# Design review: a minibinder against a PhoU domain protein

The starting design is a 78-residue helical minibinder that lays its second and third helices against a PhoU domain-containing protein from Thermogemmatispora. Every structure and binding outcome here is computed, and none has been measured.

Target sequence: MCKREAEDFRSLRELQDKLVRLGILTDERLTRALKAVELFDPALAQTVLPADPTIASLQATIEDEVRAFLLEAEEMGDSTLRFLVSLPVLGSELRLLSEEAQELARLVVWLSSSTAQVGQADGKAGQWPPALAGQGEQLLTFGRQISASAMALALALAEQDTQGAQRLWRQQRRLQHELTRLQRSLLLTMPAGALTSTGTNATAQPWIAYLSALALLLKRISSHAATLCERLIFVVEGVRSMRMLQRLEARLLVDRCHEPAQ

Starting design: MTDEEFVKDLAESIPDGSPFGKEKRAYLRPYAQLNKERDEAIASGDKKREQEVTDRIEQILYLIYNLKKDYDEDQAKK

Structure prediction before any mutation:
Amino acid sequence: MCKREAEDFRSLRELQDKLVRLGILTDERLTRALKAVELFDPALAQTVLPADPTIASLQATIEDEVRAFLLEAEEMGDSTLRFLVSLPVLGSELRLLSEEAQELARLVVWLSSSTAQVGQADGKAGQWPPALAGQGEQLLTFGRQISASAMALALALAEQDTQGAQRLWRQQRRLQHELTRLQRSLLLTMPAGALTSTGTNATAQPWIAYLSALALLLKRISSHAATLCERLIFVVEGVRSMRMLQRLEARLLVDRCHEPAQ
Amino acid sequence: MTDEEFVKDLAESIPDGSPFGKEKRAYLRPYAQLNKERDEAIASGDKKREQEVTDRIEQILYLIYNLKKDYDEDQAKK
């Protein structure tokens, strides 16, 4: 291996290592935020409210080093070009995921303040208004699945595991459909509860708003994870694999139309 | 069946060279490291760290269970 090829290989390895570190930091932030959701722990949520300056710095460094590499490159193979073109997208998506963790944290703090204002008991799991208990438990289950998915994504990035990324992509698409159905269920519950008693609206309304916003945030997180899976597959396997994913997405949507929800 | 028995079953049943093999190794490596970290937290009496690591182990076990389920389903189609 000539000296220039050895230096290019080291530079690309260092960029990959920075991407993996960004994935690990993002996973840690999401995990903490989702634990605060699960436990309804506003003190834990407050530790996630500030942006992580290391995440922002790593994203910026990746972008700068990609630009520097491209300015000095004389010739590069297709796989190196795909990697360099995809790094800013991967870095931006990981930073956006870390911002969703901050939004989850804000939601937990908001609920704590809102339930205190109406004199309701704190919003810990299992204390949902009875009409919302089913949706509440489903959302906690989806939150645990998303937390595990963030870990799986970081590991797939580290190993450049396209088969794992395809499995994860399918799981995220299914989860997005389930979250959409849950959002509809929350809407159907709200009109019935709103009309039946004077006290019911005051005590239930912060919970309905919380669960609706939580479902939306979880769906956004799942969408970013799916995008990250798509870009990872593109980096390793190329343009042909993107067309395969588009065909698989179309098939998945057709199959869901013919299968009952479970 | 214990978590250790289940993880051993996964390690033995999924070939390293299969399409699932890379993902298997990606989960088993951090599972082993996290168990070591939990043992260290217990020995030092750091309850907060112990709980944090236990939560991470539960996450990776969820991924391991889903991988095994999907692998078994894939084998049943053959």

Helix 2 and the loop before it run along the target's Leu155, its acidic Glu159 and Asp161, and Arg167. Helix 3 covers a nonpolar patch formed by the target's Ala148, Met151 and Ala152, with salt bridges to Asp27, Lys35 and Arg167 on either side.

## 1. Position 9

Next to the starting design, the aspartate 9 to tyrosine mutant is predicted to bind better. Neither side chain, on helix 1, keeps contact with the target. Binder Leu67 now rests against target Arg167, but the contacts offer no direct explanation for the gain. This mutant becomes the working design.

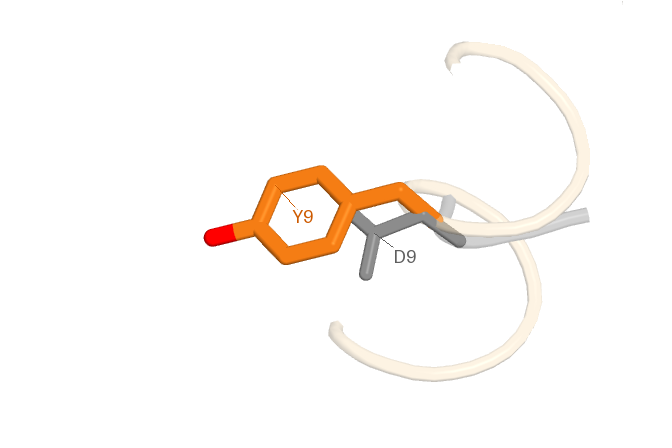
Aspartate 9 to tyrosine, old side chain gray and new orange, with no target residue (blue in these close-ups) near enough to draw. Only one of the repeated predictions is pictured each time, with dashes for its possible hydrogen bonds; some don't hold up in repeat predictions, and the text doesn't count them.

## 2. Positions 27 and 55

Swapping both tyrosine 27 and aspartate 55 to tryptophan is classed as affinity-reducing in the prediction. On helix 2, Trp27 keeps target Leu155 and adds Ala152. On helix 3, Trp55 trades a salt bridge with target Lys35 for packing against Lys35 and Leu44. Binder Glu58 and Glu52 form new salt bridges, but Lys22 loses its hydrogen bond to the target's Glu159 backbone, and Leu67 leaves Arg167. The added bulk may unsettle the fit, though neither swap can be blamed alone. Both are dropped.

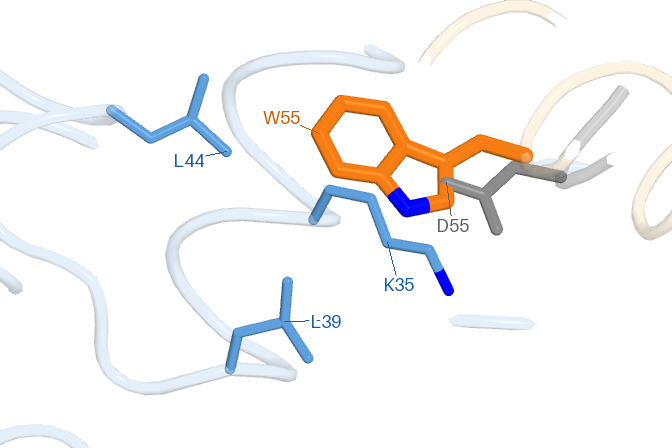
Aspartate 55 to tryptophan, with target Lys35, Leu39 and Leu44.

## 3. Position 22

The predicted binding change for lysine 22 to glutamine is a large decrease. Lys22, on helix 2, hydrogen-bonds to the backbone of target Glu159 and lies against Glu159 and Asp161. The mutant finds no reliable placement. Glutamine can still donate a hydrogen bond, so lysine's reach or its positive charge probably matters beside these acids. Lys22 stays.

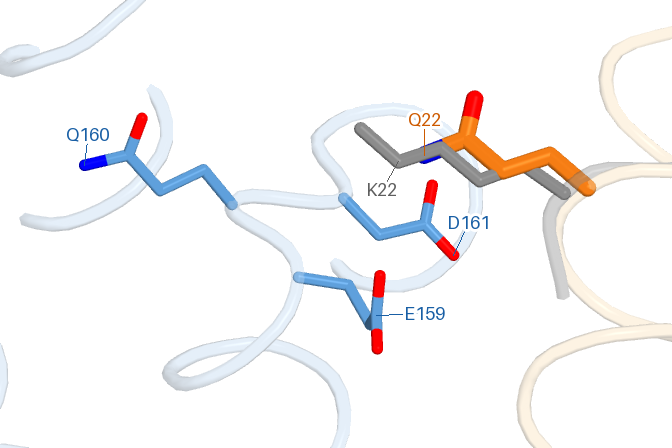
Lysine 22 to glutamine, laid onto the earlier pose, with target Glu159, Gln160 and Asp161.

## 4. Positions 20 and 23

Against the working design, the mutant with phenylalanine 20 to tyrosine and glutamate 23 to tryptophan is predicted to bind far worse. Both helix 2 residues meet target Arg167, Phe20 by packing and Glu23 by a salt bridge, although Glu23 also lies near the like-charged Asp161. The mutant cannot be docked with confidence. Tryptophan may crowd this polar spot, or the new hydroxyl may fit poorly. Neither swap is kept.

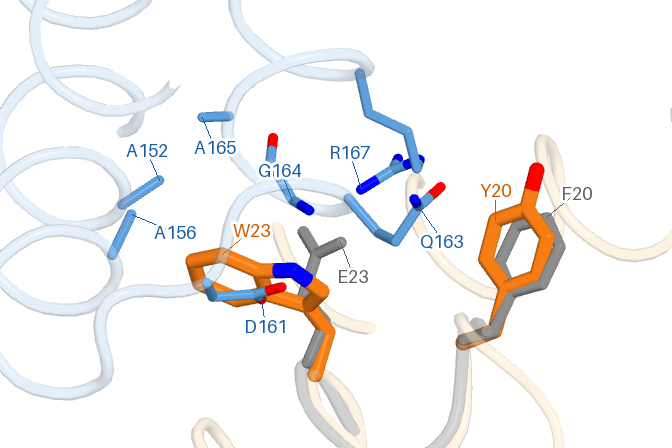
Both swaps at 20 and 23, laid onto the earlier pose, with target residues including Asp161, Gly164 and Arg167.

## 5. Positions 23 and 67

Glutamate 23 to leucine with leucine 67 to phenylalanine is classed, by prediction, as strongly affinity-reducing, with no dependable pose. Leucine removes the repulsion with target Asp161 but cannot hydrogen-bond to it or to Arg167. Phenylalanine enlarges a helix 3 residue already touching Arg167. Either could be the cause, and the working design is unchanged.

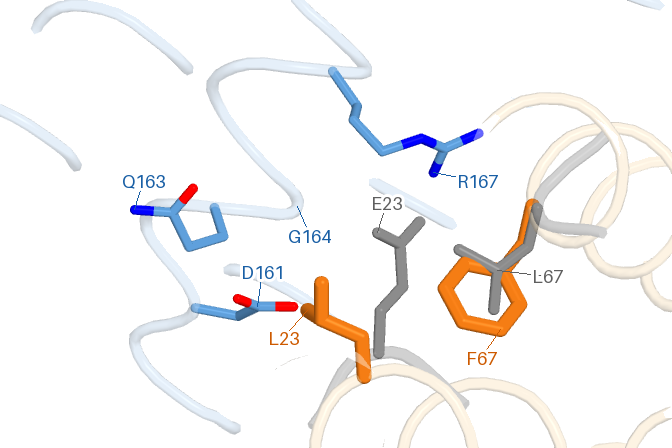
Both swaps at 23 and 67, laid onto the earlier pose, with target Asp161, Gln163, Gly164 and Arg167.

## 6. Positions 19 and 29

For proline 19 to serine with arginine 29 to phenylalanine, the computed change in binding is a large decrease. Pro19, in the loop, only grazes target Gln163, while Arg29, on helix 2, pairs with Glu159. The mutant's position is uncertain. A nonpolar ring beside a carboxylate or a looser loop could account for this. Both swaps are discarded.

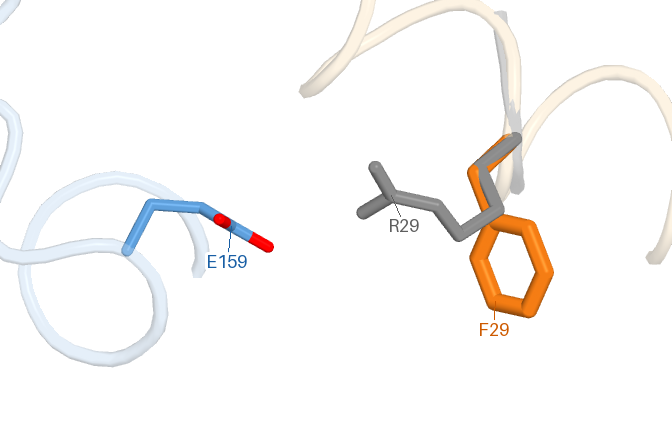
Arginine 29 to phenylalanine, laid onto the earlier pose, with target Glu159.

## 7. Position 26

Compared with the working design, the alanine 26 to glycine mutant is expected to bind far worse, and it has no convincing pose. Ala26 only brushes target Leu155 and Glu159, so lost contact explains little. Glycine's flexibility may instead weaken helix 2. Alanine is retained.

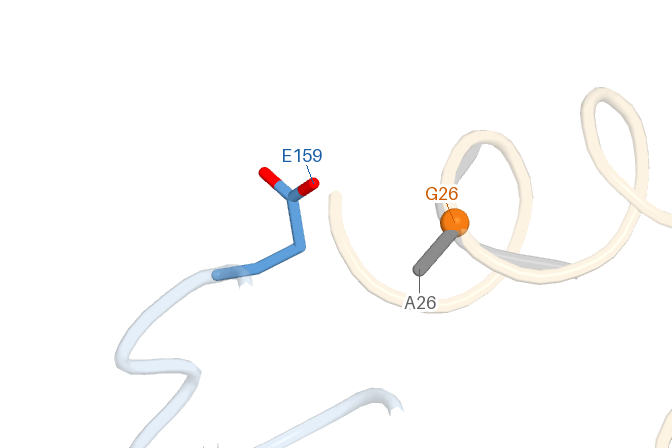
Alanine 26 to glycine, with target Glu159.

## 8. Position 62

Tyrosine 62 to asparagine is predicted to be strongly affinity-reducing. The ring of Tyr62 extends from helix 3 over target Gln145 and Ala148, and without it the binder has no settled placement. Short, polar asparagine presumably cannot cover that surface, so Tyr62 stays.

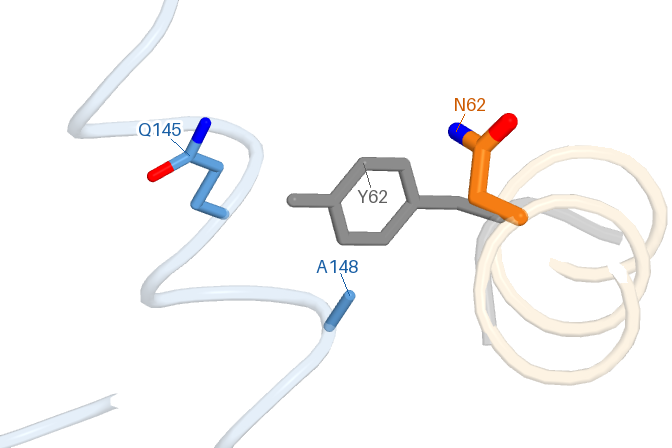
Tyrosine 62 to asparagine, laid onto the earlier pose, with target Gln145 and Ala148.

## 9. Positions 23 and 26

The modelled binding change for glutamate 23 to serine with alanine 26 to serine is a large increase. Ser23 gives up the salt bridge to target Arg167 but hydrogen-bonds to both Arg167 and Asp161, with a further backbone hydrogen bond to Asp161. Ser26 lightly touches target Leu155, Glu159 and Asp161. The backbone of binder Pro19 gains a bond to Arg167, while Leu67 loses its packing there and Asp70 its salt bridge.

A small, neutral hydroxyl plausibly suits a site between opposite charges, as it can bond to both and repels neither. Credit still belongs to the pair of swaps, and both enter the working design.

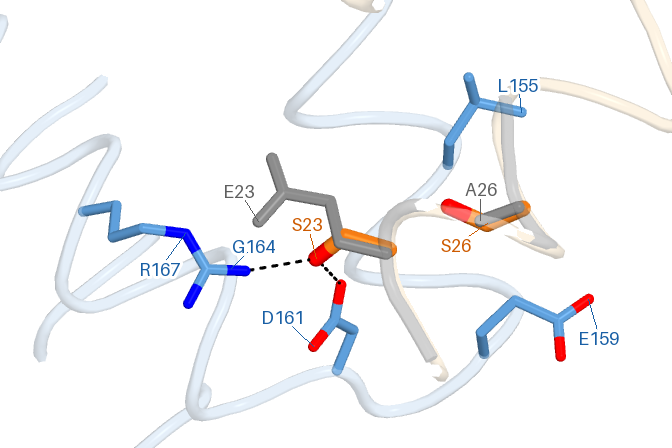
Glutamate 23 and alanine 26 to serine, with target Leu155, Glu159, Asp161, Gly164 and Arg167.

## 10. Position 56

Next to the new working design, the arginine 56 to histidine mutant is predicted to bind far worse. From helix 3, Arg56 forms a salt bridge with target Asp27, hydrogen-bonds to Thr31 and packs against Thr31 and Met151. His56 keeps only Met151. The binder shifts, and its Lys22 loses the bond to Glu159. Histidine appears too short and too weakly charged for this role, so Arg56 remains.

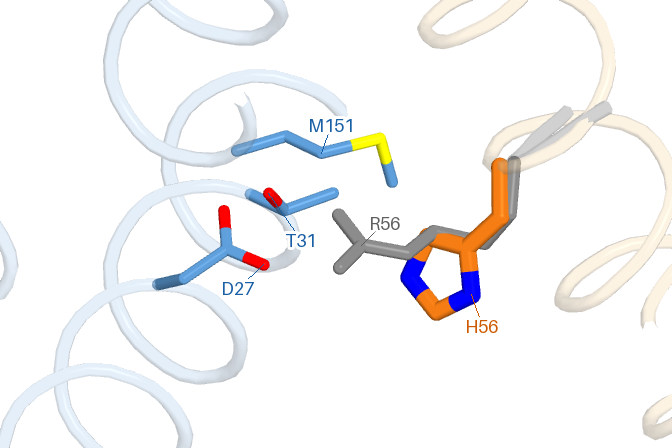
Arginine 56 to histidine, with target Asp27, Thr31 and Met151.

## 11. Positions 67 and 70

Leucine 67 to isoleucine with aspartate 70 to asparagine is computed to be strongly affinity-reducing, leaving no trustworthy pose. On helix 3, Leu67 just reaches target Arg167 and Asp70 lies against it. Lost negative charge may matter, as may isoleucine's poorer fit to a helix, but the effects cannot be separated. The pair is set aside.

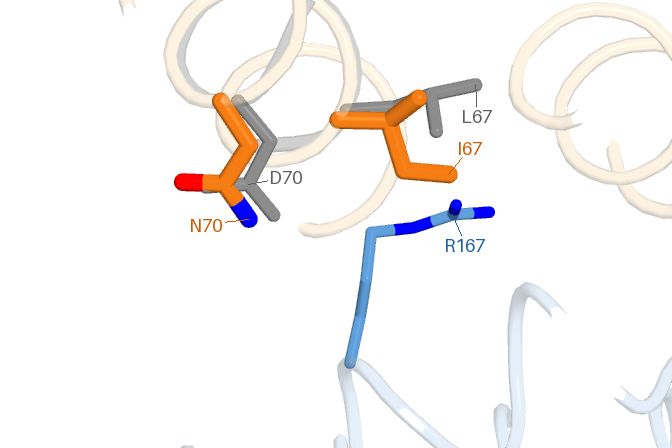
Both swaps at 67 and 70, laid onto the earlier pose, with target Arg167.

## 12. Position 19

Proline 19 to threonine gives essentially no predicted change in binding. Threonine keeps the packing on target Gln163 and the backbone hydrogen bond to Arg167, so the proline ring seems dispensable here. With nothing gained, Pro19 stays.

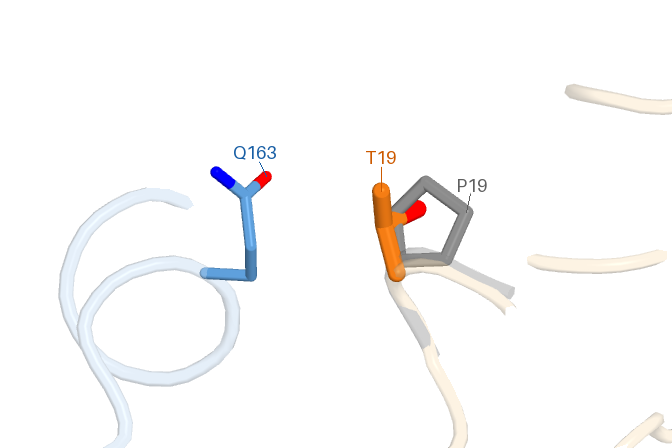
Proline 19 to threonine, with target Gln163.

## 13. Position 70

Relative to the working design, the aspartate 70 to tryptophan mutant is expected to bind far worse, and it cannot be placed reliably. The swap replaces a small acid beside target Arg167 with a large neutral ring. Both mutants that remove this charge fare poorly, which suggests an electrostatic role, though bulk could also matter here. Asp70 is kept.

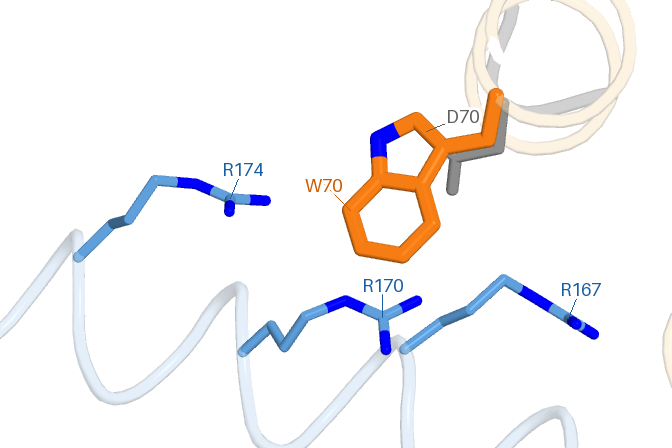
Aspartate 70 to tryptophan, laid onto the earlier pose, with target Arg167, Arg170 and Arg174.

## 14. Position 29

Arginine 29 to lysine is classed as roughly affinity-neutral in the prediction. The salt bridge to target Glu159 disappears, and Lys29 makes no lasting contact. That bridge therefore seems optional, and its loss alone is unlikely to explain mutant 6, although nearby positive charge may still help. Arg29 stays.

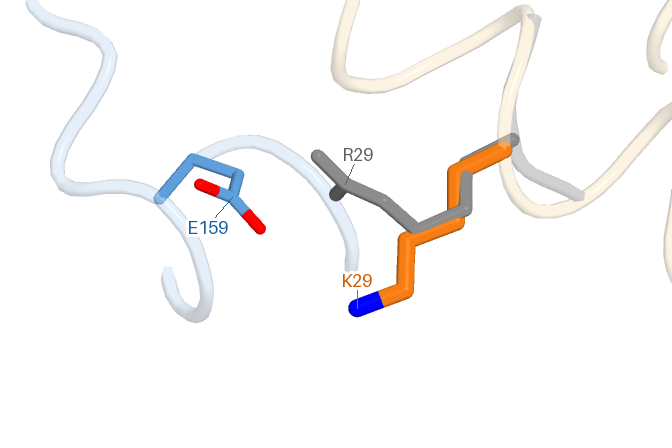
Arginine 29 to lysine, with target Glu159.

## 15. Position 30

The predicted binding change for proline 30 to lysine is an increase. Pro30 touches only target Leu155, whereas Lys30 packs on both Leu155 and Met151. Binder Lys22 now hydrogen-bonds to the Gln160 backbone and stops packing on Glu159, and Asp70 leaves Arg167. Lysine's long aliphatic stem probably covers more of the nonpolar patch, and removing a proline may also steady helix 2. The swap is kept.

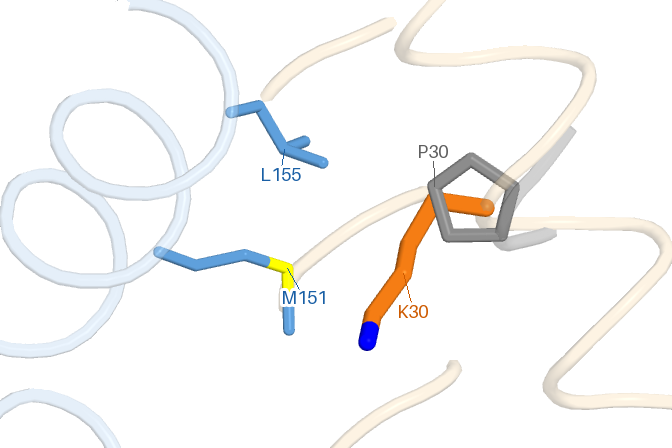
Proline 30 to lysine, with target Met151 and Leu155.

## The final design and what the target wants

The best design is mutant 15, carrying Tyr9, Ser23, Ser26 and Lys30. It is predicted to bind far better than the start, with a confidently modelled interface.

Final design: MTDEEFVKYLAESIPDGSPFGKSKRSYLRKYAQLNKERDEAIASGDKKREQEVTDRIEQILYLIYNLKKDYDEDQAKK

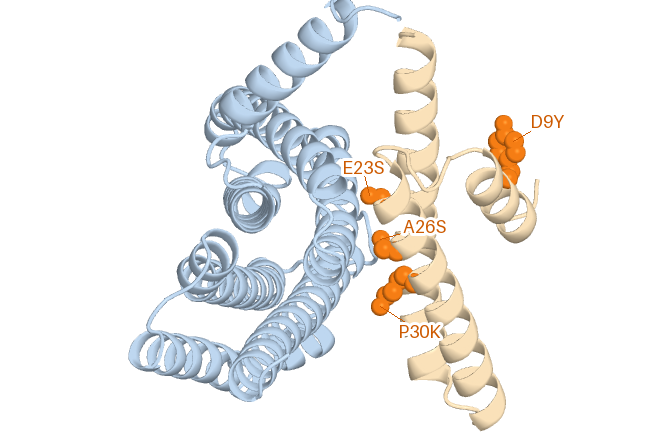
The final complex, target pale blue and binder pale orange, with side chains that differ from the start as orange spheres.

The predictions favor covering the target's Ala148, Met151, Ala152 and Leu155 with nonpolar surface, supplied by binder Tyr27, Ile60, Leu63, the ring of Tyr62 and the stem of Lys30. Around that patch, they favor long, positive side chains: Arg56 for target Asp27 and Thr31, and Lys22 for the acidic stretch from Glu159 to Asp161. They also favor serines at binder positions 23 and 26 together, with Ser23 linking target Asp161 and Arg167.

Binder positions 19 and 29 tolerate threonine and lysine respectively. Asp70 is worth keeping despite its lack of a steady final contact, and Tyr9 helps for reasons that remain unclear. The predictions argue against glycine at 26, shorter side chains at 22, 56 or 62, and new aromatic bulk at the charged rim, although most of those aromatic swaps are tested only in pairs.